# Tuning a minibinder against a Neorhizobium DUF982 protein

The binder covers a largely helical face of the DUF982 domain-containing protein from a Neorhizobium species, where hydrophobic side chains lie among charged ones, near the N-terminus. It is an 81-residue minibinder that docks through its third helix.

Target: MDNPKVATVKVRLPGEGAYRELTSIVDLADALMKEWPFEGSSPARYRARVKCLDAMNGLCGPEDARTAFIAACREAGIDFVSGWSVCLKRRSEF

Starting binder: DRKERIRRILKIIIKELKKLGIKLYKKGMSEEDVEERFEKIFKKVLEKLRKKGKISSSEIKSYIIWLKLEIQLALRKIEER

Structure prediction before any mutation:
Amino acid sequence: MDNPKVATVKVRLPGEGAYRELTSIVDLADALMKEWPFEGSSPARYRARVKCLDAMNGLCGPEDARTAFIAACREAGIDFVSGWSVCLKRRSEF
Amino acid sequence: DRKERIRRILKIIIKELKKLGIKLYKKGMSEEDVEERFEKIFKKVLEKLRKKGKISSSEIKSYIIWLKLEIQLALRKIEER
Repeated sequence: MDNPKVATVKVRLPGEGAYRELTSIVDLADALMKEWPFEGSSPARYRARVKCLDAMNGLCGPEDARTAFIAACREAGIDFVSGWSVCLKRRSEF
Repeated sequence: DRKERIRRILKIIIKELKKLGIKLYKKGMSEEDVEERFEKIFKKVLEKLRKKGKISSSEIKSYIIWLKLEIQLALRKIEER
């Protein structure tokens, strides 16, 4: 299966209101394809898409794609929670 | 085995759709139209396989996401030139 598991990331995408739980490469890629708050140049979002595809093709570890996905969330100001951190002590500020 | 053969065939189909999508994009079709058209075609193939018990519903989503990533990144690469 070309859908490796990743350590859980929870994200709250614009317009969804609730956290979406992401546990696989397909979950990350699906989230990257939804409406994001910034439409301009999004280099971290683009790189996260590349890393997701690379992971599906076995060209990098799935955690590399997760790291790139988190960077994309930071770039866009998307609220997220990772396993060991409450995703910044300020997640409620977003 | 048979499941692995099906997976290889689907990967080949994705590759060929990507090549065709690049051609259509260069001829003026928008990225959105390429994705929508090819997603529709590929979904019909995947649903036939699901009904025959050869793939699961979760695999359909995985393959659709894969096709969309392949197209999006390939077309973005063209724009960077």

The structures are predicted and the outcomes are computed from them, so nothing here is measured. Each trial mutates the parent, the best design so far. Mutated residues belong to the binder, and the residues they contact belong to the target.

## Trial 1: p.Glu59Ser + p.Leu69Ile + p.Glu80Asp

Leu69 sits mid-helix against target Met33, Arg49, Cys52 and Leu53. Glu80 grazes Tyr46, and Glu59 has no lasting contact. These mutations are predicted to make the binder far less potent, and no reliable pose emerges. Ile69 is the likeliest cause, since branching near the backbone may fit this site poorly.

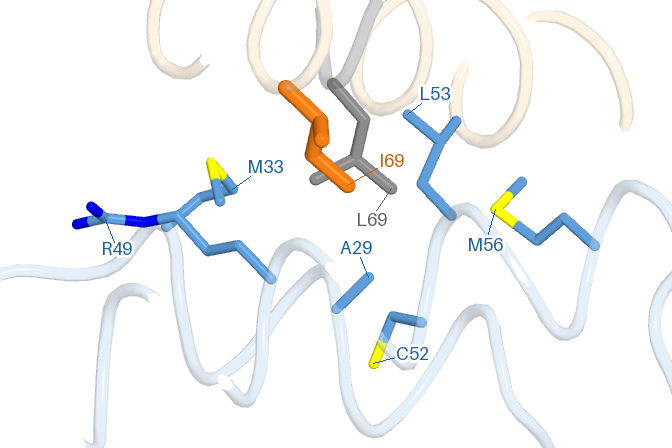
Position 69 for p.Leu69Ile with target Met33, Arg49, Cys52 and Leu53 (old side chain gray, new orange, target blue). These views use one predicted model apiece and draw its polar contacts as dashes; a bond that most other predictions lack is treated as absent in the text.

## Trial 2: p.Ser62Ile

Ser62, early in helix 3, only brushes target Asn3, Val26 and Met56. Following this mutation, the binder is expected to bind more tightly, and it becomes the parent.

Ile62 packs against Met1 and Asn3, and binder Tyr63 and Trp66 also reach Met1. The larger hydrophobic side chain probably helps seat the target's N-terminus, outweighing the loss of binder Lys61's salt bridge to Asp30.

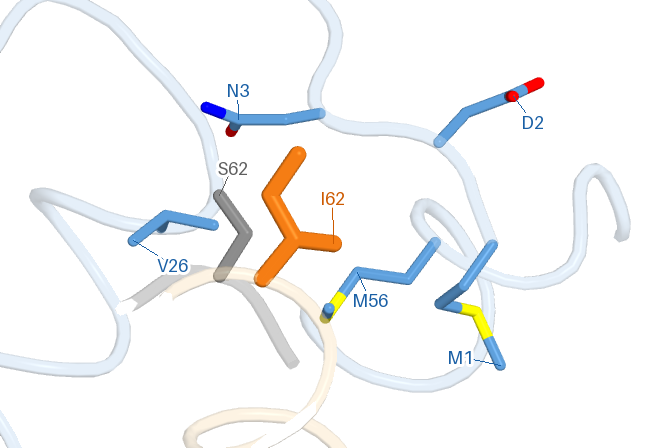
p.Ser62Ile with target Met1, Asn3, Val26 and Met56.

## Trial 3: p.Gln72Asp

Gln72 lies against target Met33 and hydrogen-bonds to Arg49. Modelled against the target, the variant shows essentially no change in affinity, so the parent stays. Asp72 forms a salt bridge with Arg49 but leaves Met33, and the two effects may cancel.

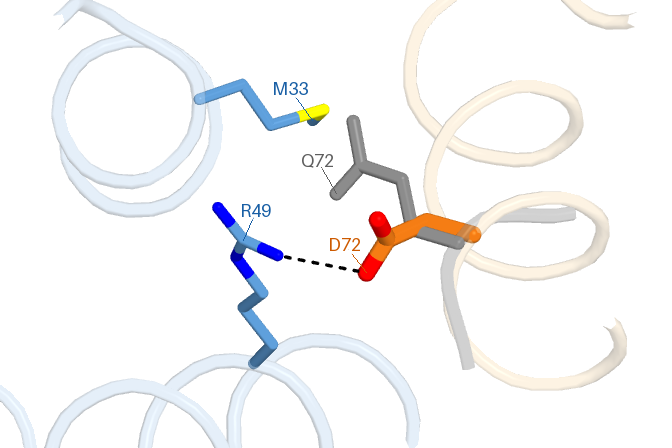
p.Gln72Asp with target Met33 and Arg49.

## Trial 4: p.Ile62Trp + p.Gln72Glu

Ile62 touches target Met1 and Asn3, while Gln72 meets Met33 and Arg49. The pair leaves the binder less potent in the prediction.

Trp62 additionally reaches Pro4, Val26 and Met56, but binder Tyr63 loses Met1. Glu72 forms a salt bridge with Arg49 and gives up Met33. Since Asp72 is tolerated, tryptophan's bulk is the stronger suspect.

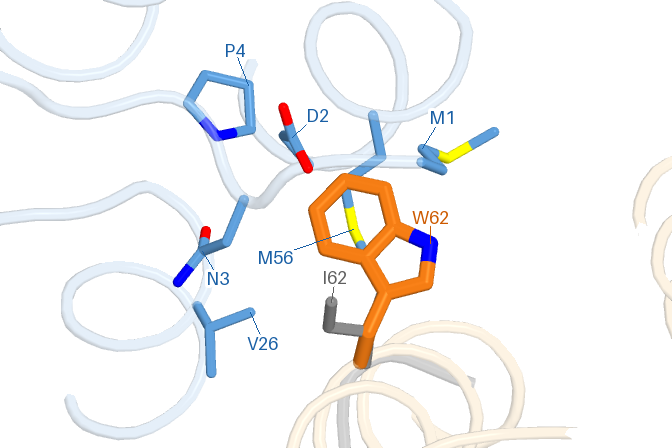
p.Ile62Trp with target Met1, Asn3, Pro4, Val26 and Met56.

## Trial 5: p.Ile62Phe + p.Leu69Val

Ile62 rests on the target's N-terminus, and Leu69 nestles among Ala29, Met33, Arg49, Cys52 and Leu53. With these mutations, the binder is predicted to bind far less tightly, and its placement is uncertain. The shorter valine may underfill the central site, though Phe62 could contribute.

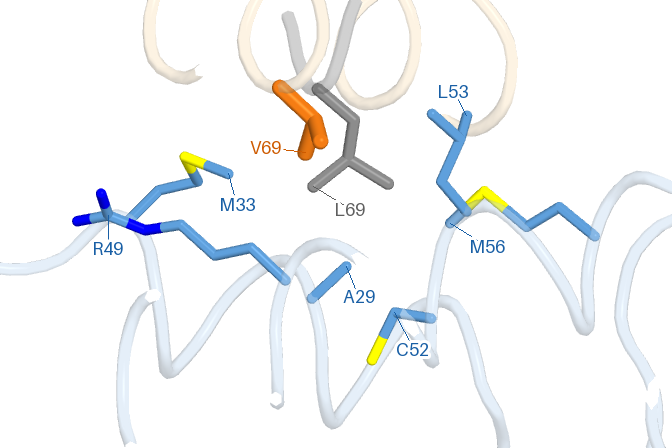
p.Leu69Val with target Ala29, Met33, Arg49, Cys52 and Leu53.

## Trial 6: p.Tyr63Ile + p.Ile65Trp

Tyr63 contacts target Met1, and Ile65 lies against Asp30, Met33 and Met56. The variant shows a large loss in computed affinity and no dependable pose. Tryptophan may be too big to fit between the helices, or Tyr63's ring may be missed.

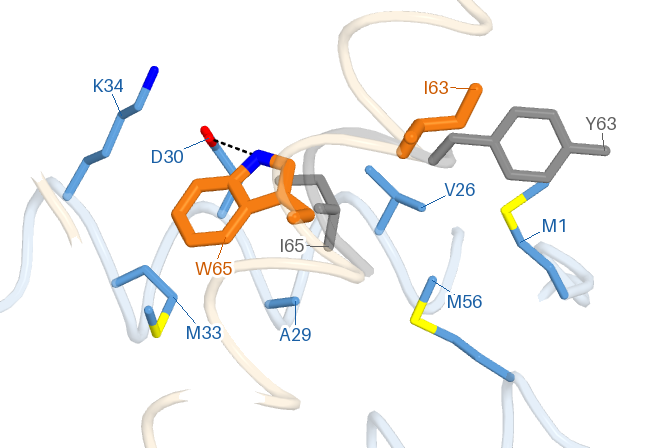
p.Ile65Trp and p.Tyr63Ile with target Met1, Asp30, Met33 and Met56.

## Trial 7: p.Lys61His

In the parent, Lys61 packs against target Val26. The mutation leaves predicted potency about equal and is not kept. His61 still touches Val26, and this parent has no salt bridge here to lose, which may explain the tolerance.

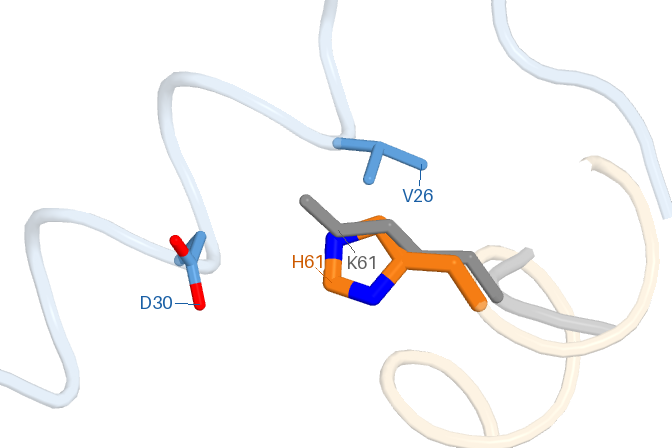
p.Lys61His with target Val26 and Asp30.

## Trial 8: p.Tyr63Leu + p.Ile65Trp + p.Arg76Leu

Tyr63 meets target Met1, and Ile65 meets Asp30, Met33 and Met56. Arg76 lies against Tyr46 and the like-charged Arg49. After these mutations, the binder is expected to bind far less tightly.

Leu63 keeps Met1 and Leu76 keeps Tyr46. Trp65 trades Met56 for Val26, which binder Lys61 loses. Crowding by Trp65 would also fit trial 6, but both variants remove Tyr63 too.

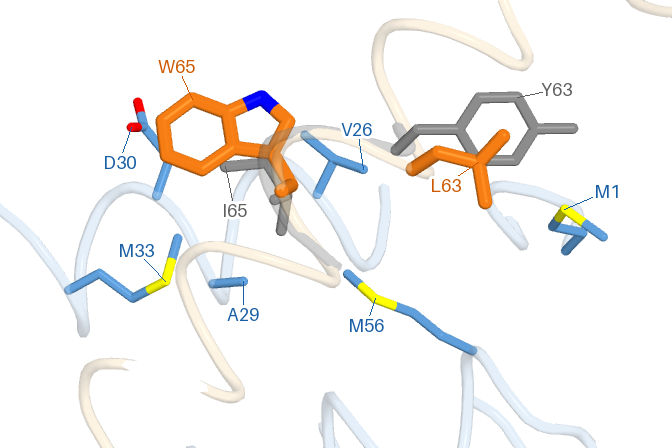
p.Ile65Trp and p.Tyr63Leu with target Met1, Val26, Asp30, Met33 and Met56.

## Trial 9: p.Ile62Phe + p.Arg76Phe

Ile62 contacts target Met1 and Asn3, and Arg76 contacts Tyr46 and Arg49. Computed affinity is roughly unchanged, and the parent stays.

Phe62 touches Asp2, Asn3, Val26 and Met56, while Phe76 keeps Tyr46 without repelling Arg49. Binder Lys61 regains Asp30, but Tyr63 loses Met1. Phe62 can evidently be accommodated, which points toward Val69 as the problem in trial 5.

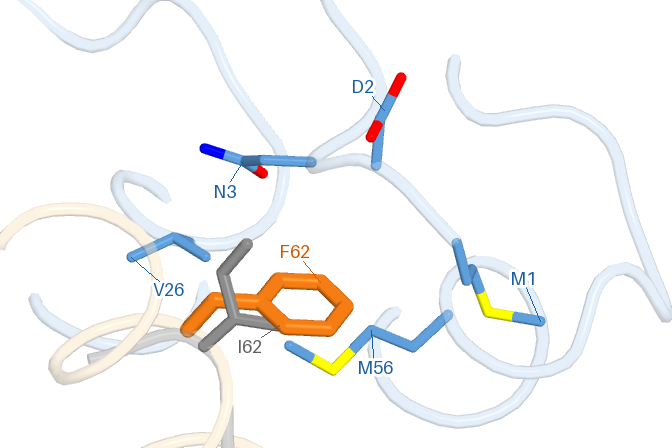
p.Ile62Phe with target Asp2, Asn3, Val26 and Met56.

## Trial 10: p.Tyr63Ile + p.Leu69Val + p.Glu80Tyr

Tyr63 touches target Met1, Leu69 fills the site around Met33 and Leu53, and Glu80 has no stable partner. The combination is predicted to be far less potent, with no trustworthy pose. Ile63 and Val69 both appear in earlier large losses, so either could be responsible.

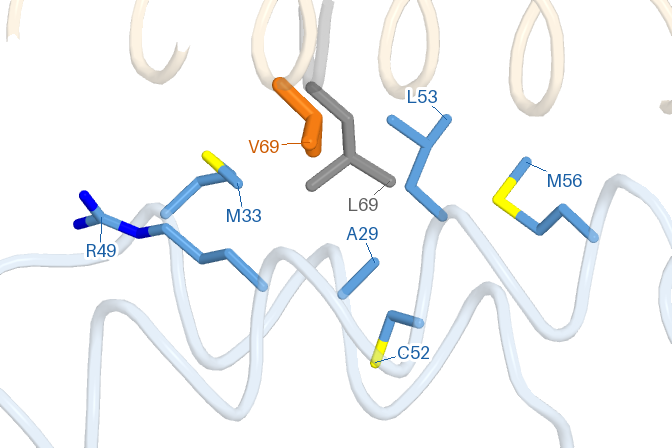
p.Leu69Val with target Met33, Cys52 and Leu53.

## Trial 11: p.Lys61Ile + p.Leu69Ala

Lys61 leans on target Val26, and Leu69 occupies the central site. Following these mutations, modelled binding is far weaker and the docking is unresolved. Position 61 accepts histidine, so a cavity left by Ala69 is the likelier cause. Together with the isoleucine and valine variants, this suggests that leucine's length and shape both matter.

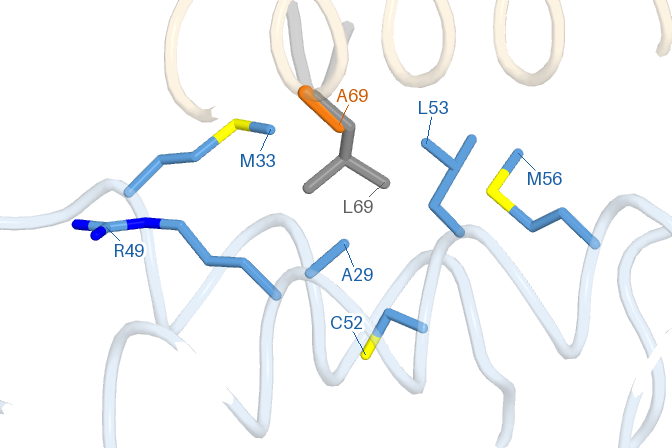
p.Leu69Ala laid onto the parent's pose, with target Ala29, Met33, Arg49, Cys52 and Leu53.

## Trial 12: p.Lys61Arg + p.Trp66Tyr

Lys61 touches target Val26, and Trp66 touches Met1. The variant shows a gain in predicted affinity and becomes the parent.

Arg61 keeps Val26 and forms salt bridges with Asp27 and Asp30, as suits its broad, charged tip. Tyr66 packs against Met1, Leu53, Met56 and Asn57, and hydrogen-bonds to Asn57, pairing a hydrophobic ring with a polar end. Either mutation, or both, could supply the gain.

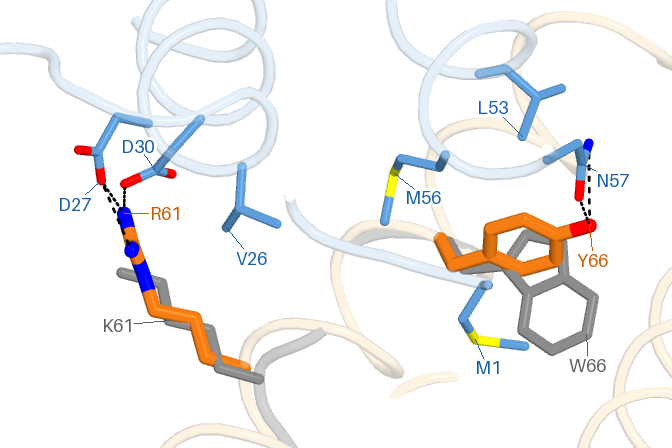
p.Trp66Tyr and p.Lys61Arg with target Asp27, Asp30, Leu53, Met56 and Asn57.

## Trial 13: p.Ile62Leu + p.Tyr63Trp + p.Lys77Ser

Ile62 now contacts target Asn3 and Val26, Tyr63 contacts Met1, and Lys77 skims Tyr46. These mutations lower the binder's predicted potency.

Leu62 leaves Asn3 and sits against Met1, Val26 and Met56. Trp63 keeps Met1, binder Lys11 loses it, and Ser77 makes no regular contact. Repacking around the target's N-terminus may be costly, but no single cause stands out.

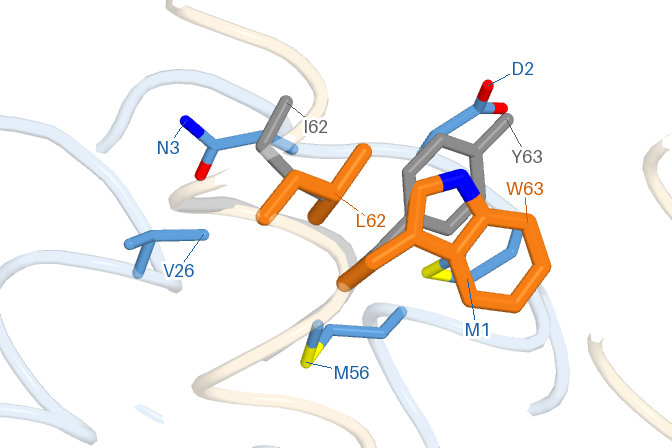
p.Ile62Leu and p.Tyr63Trp with target Met1, Asn3, Val26 and Met56.

## Trial 14: p.Arg7Asp

Arg7, on helix 1, makes only glancing contact with target Met1. With this mutation, the binder is expected to bind about as tightly as the parent, which stays. Asp7 hydrogen-bonds to Met1's backbone, but an exposed bond that competes with water probably adds little.

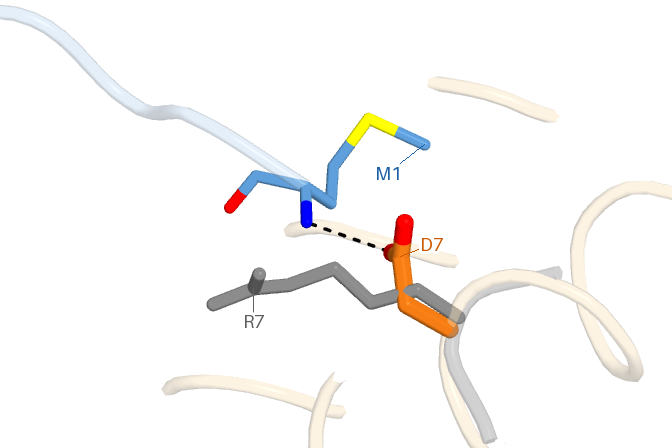
p.Arg7Asp with target Met1.

## Trial 15: p.Glu59Leu + p.Leu73Ile + p.Lys77Arg

Leu73 packs against target Tyr46, Arg49, Val50 and Leu53. Lys77 brushes Tyr46, and Glu59 has no consistent partner. The variant gains computed affinity and becomes the parent.

Ile73 keeps the same neighbours, Arg77 hydrogen-bonds to Tyr46, and Leu59 stays off the interface. The new bond or a snugger fit at 73 could explain the gain, but neither is tested alone.

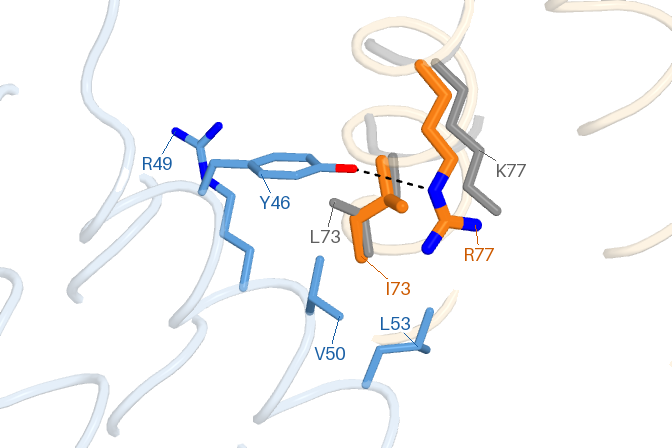
p.Leu73Ile and p.Lys77Arg with target Tyr46, Arg49, Val50 and Leu53.

## Trial 16: p.Glu32Lys + p.Lys52Ala

Both residues sit on helix 2 without sustained target contact. The mutations leave the binder about equally potent in the model and are not kept. Neither new side chain engages the target, which likely explains the result.

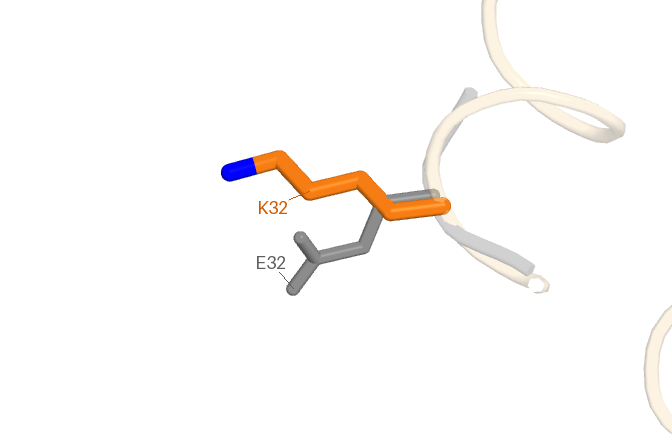
p.Glu32Lys, with no target residue near enough to draw.

## Trial 17: p.Ile65Thr + p.Arg76Leu

Ile65 lies against target Val26, Asp30 and Met33, and Arg76 against Tyr46. Following these mutations, predicted binding is about as tight as before, so the parent stays.

Thr65 keeps Val26 and hydrogen-bonds to Asp30, perhaps offsetting its lost contact with Met33. Leu76 packs against Tyr46 and Arg49, and its tolerance here makes it a weaker suspect in trial 8.

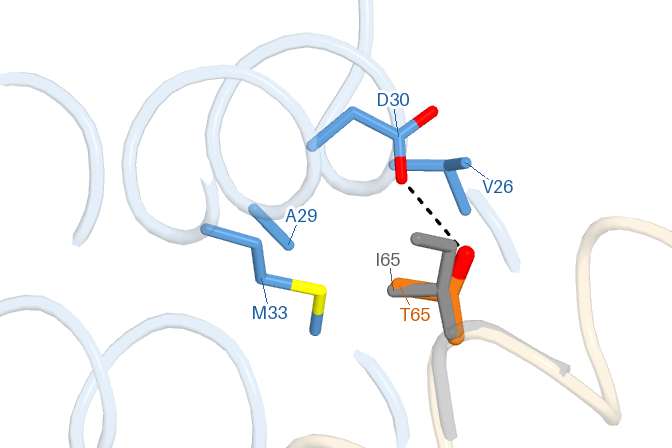
p.Ile65Thr with target Val26, Asp30 and Met33.

## What the target wants

The best design comes from trial 15 and carries p.Glu59Leu + p.Lys61Arg + p.Ser62Ile + p.Trp66Tyr + p.Leu73Ile + p.Lys77Arg. It is predicted to bind far better than the start, with a confidently modelled interface.

Final binder: DRKERIRRILKIIIKELKKLGIKLYKKGMSEEDVEERFEKIFKKVLEKLRKKGKISSSLIRIYIIYLKLEIQIALRRIEER

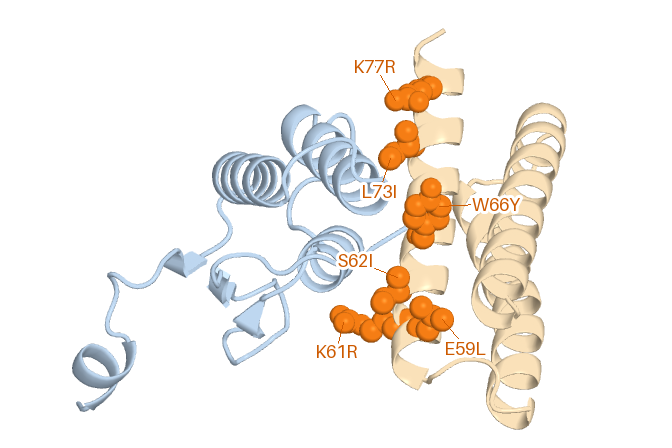
The final complex, with the target pale blue, the binder pale orange and side chains that differ from the start as orange spheres.

The predictions favor a hydrophobic stripe along binder helix 3: leucine at 69 against target Met33, Cys52 and Leu53, a compact side chain at 65, and an aliphatic one at 73 against Tyr46 and Val50. Isoleucine at 62, facing the target's N-terminus, is the only improvement shown by a single mutation.

Around that stripe, the favored combinations place binder Arg61 by target Asp27 and Asp30, Tyr66 by Asn57, and Arg77 by Tyr46. Binder positions 7, 32, 52, 72 and 76 look more permissive.

The predictions argue against shortening or reshaping Leu69, putting tryptophan at 62 or 65, and replacing Tyr63, although all of these are seen only alongside other mutations. An extra salt bridge or hydrogen bond does not by itself ensure a predicted gain, particularly when it costs packing.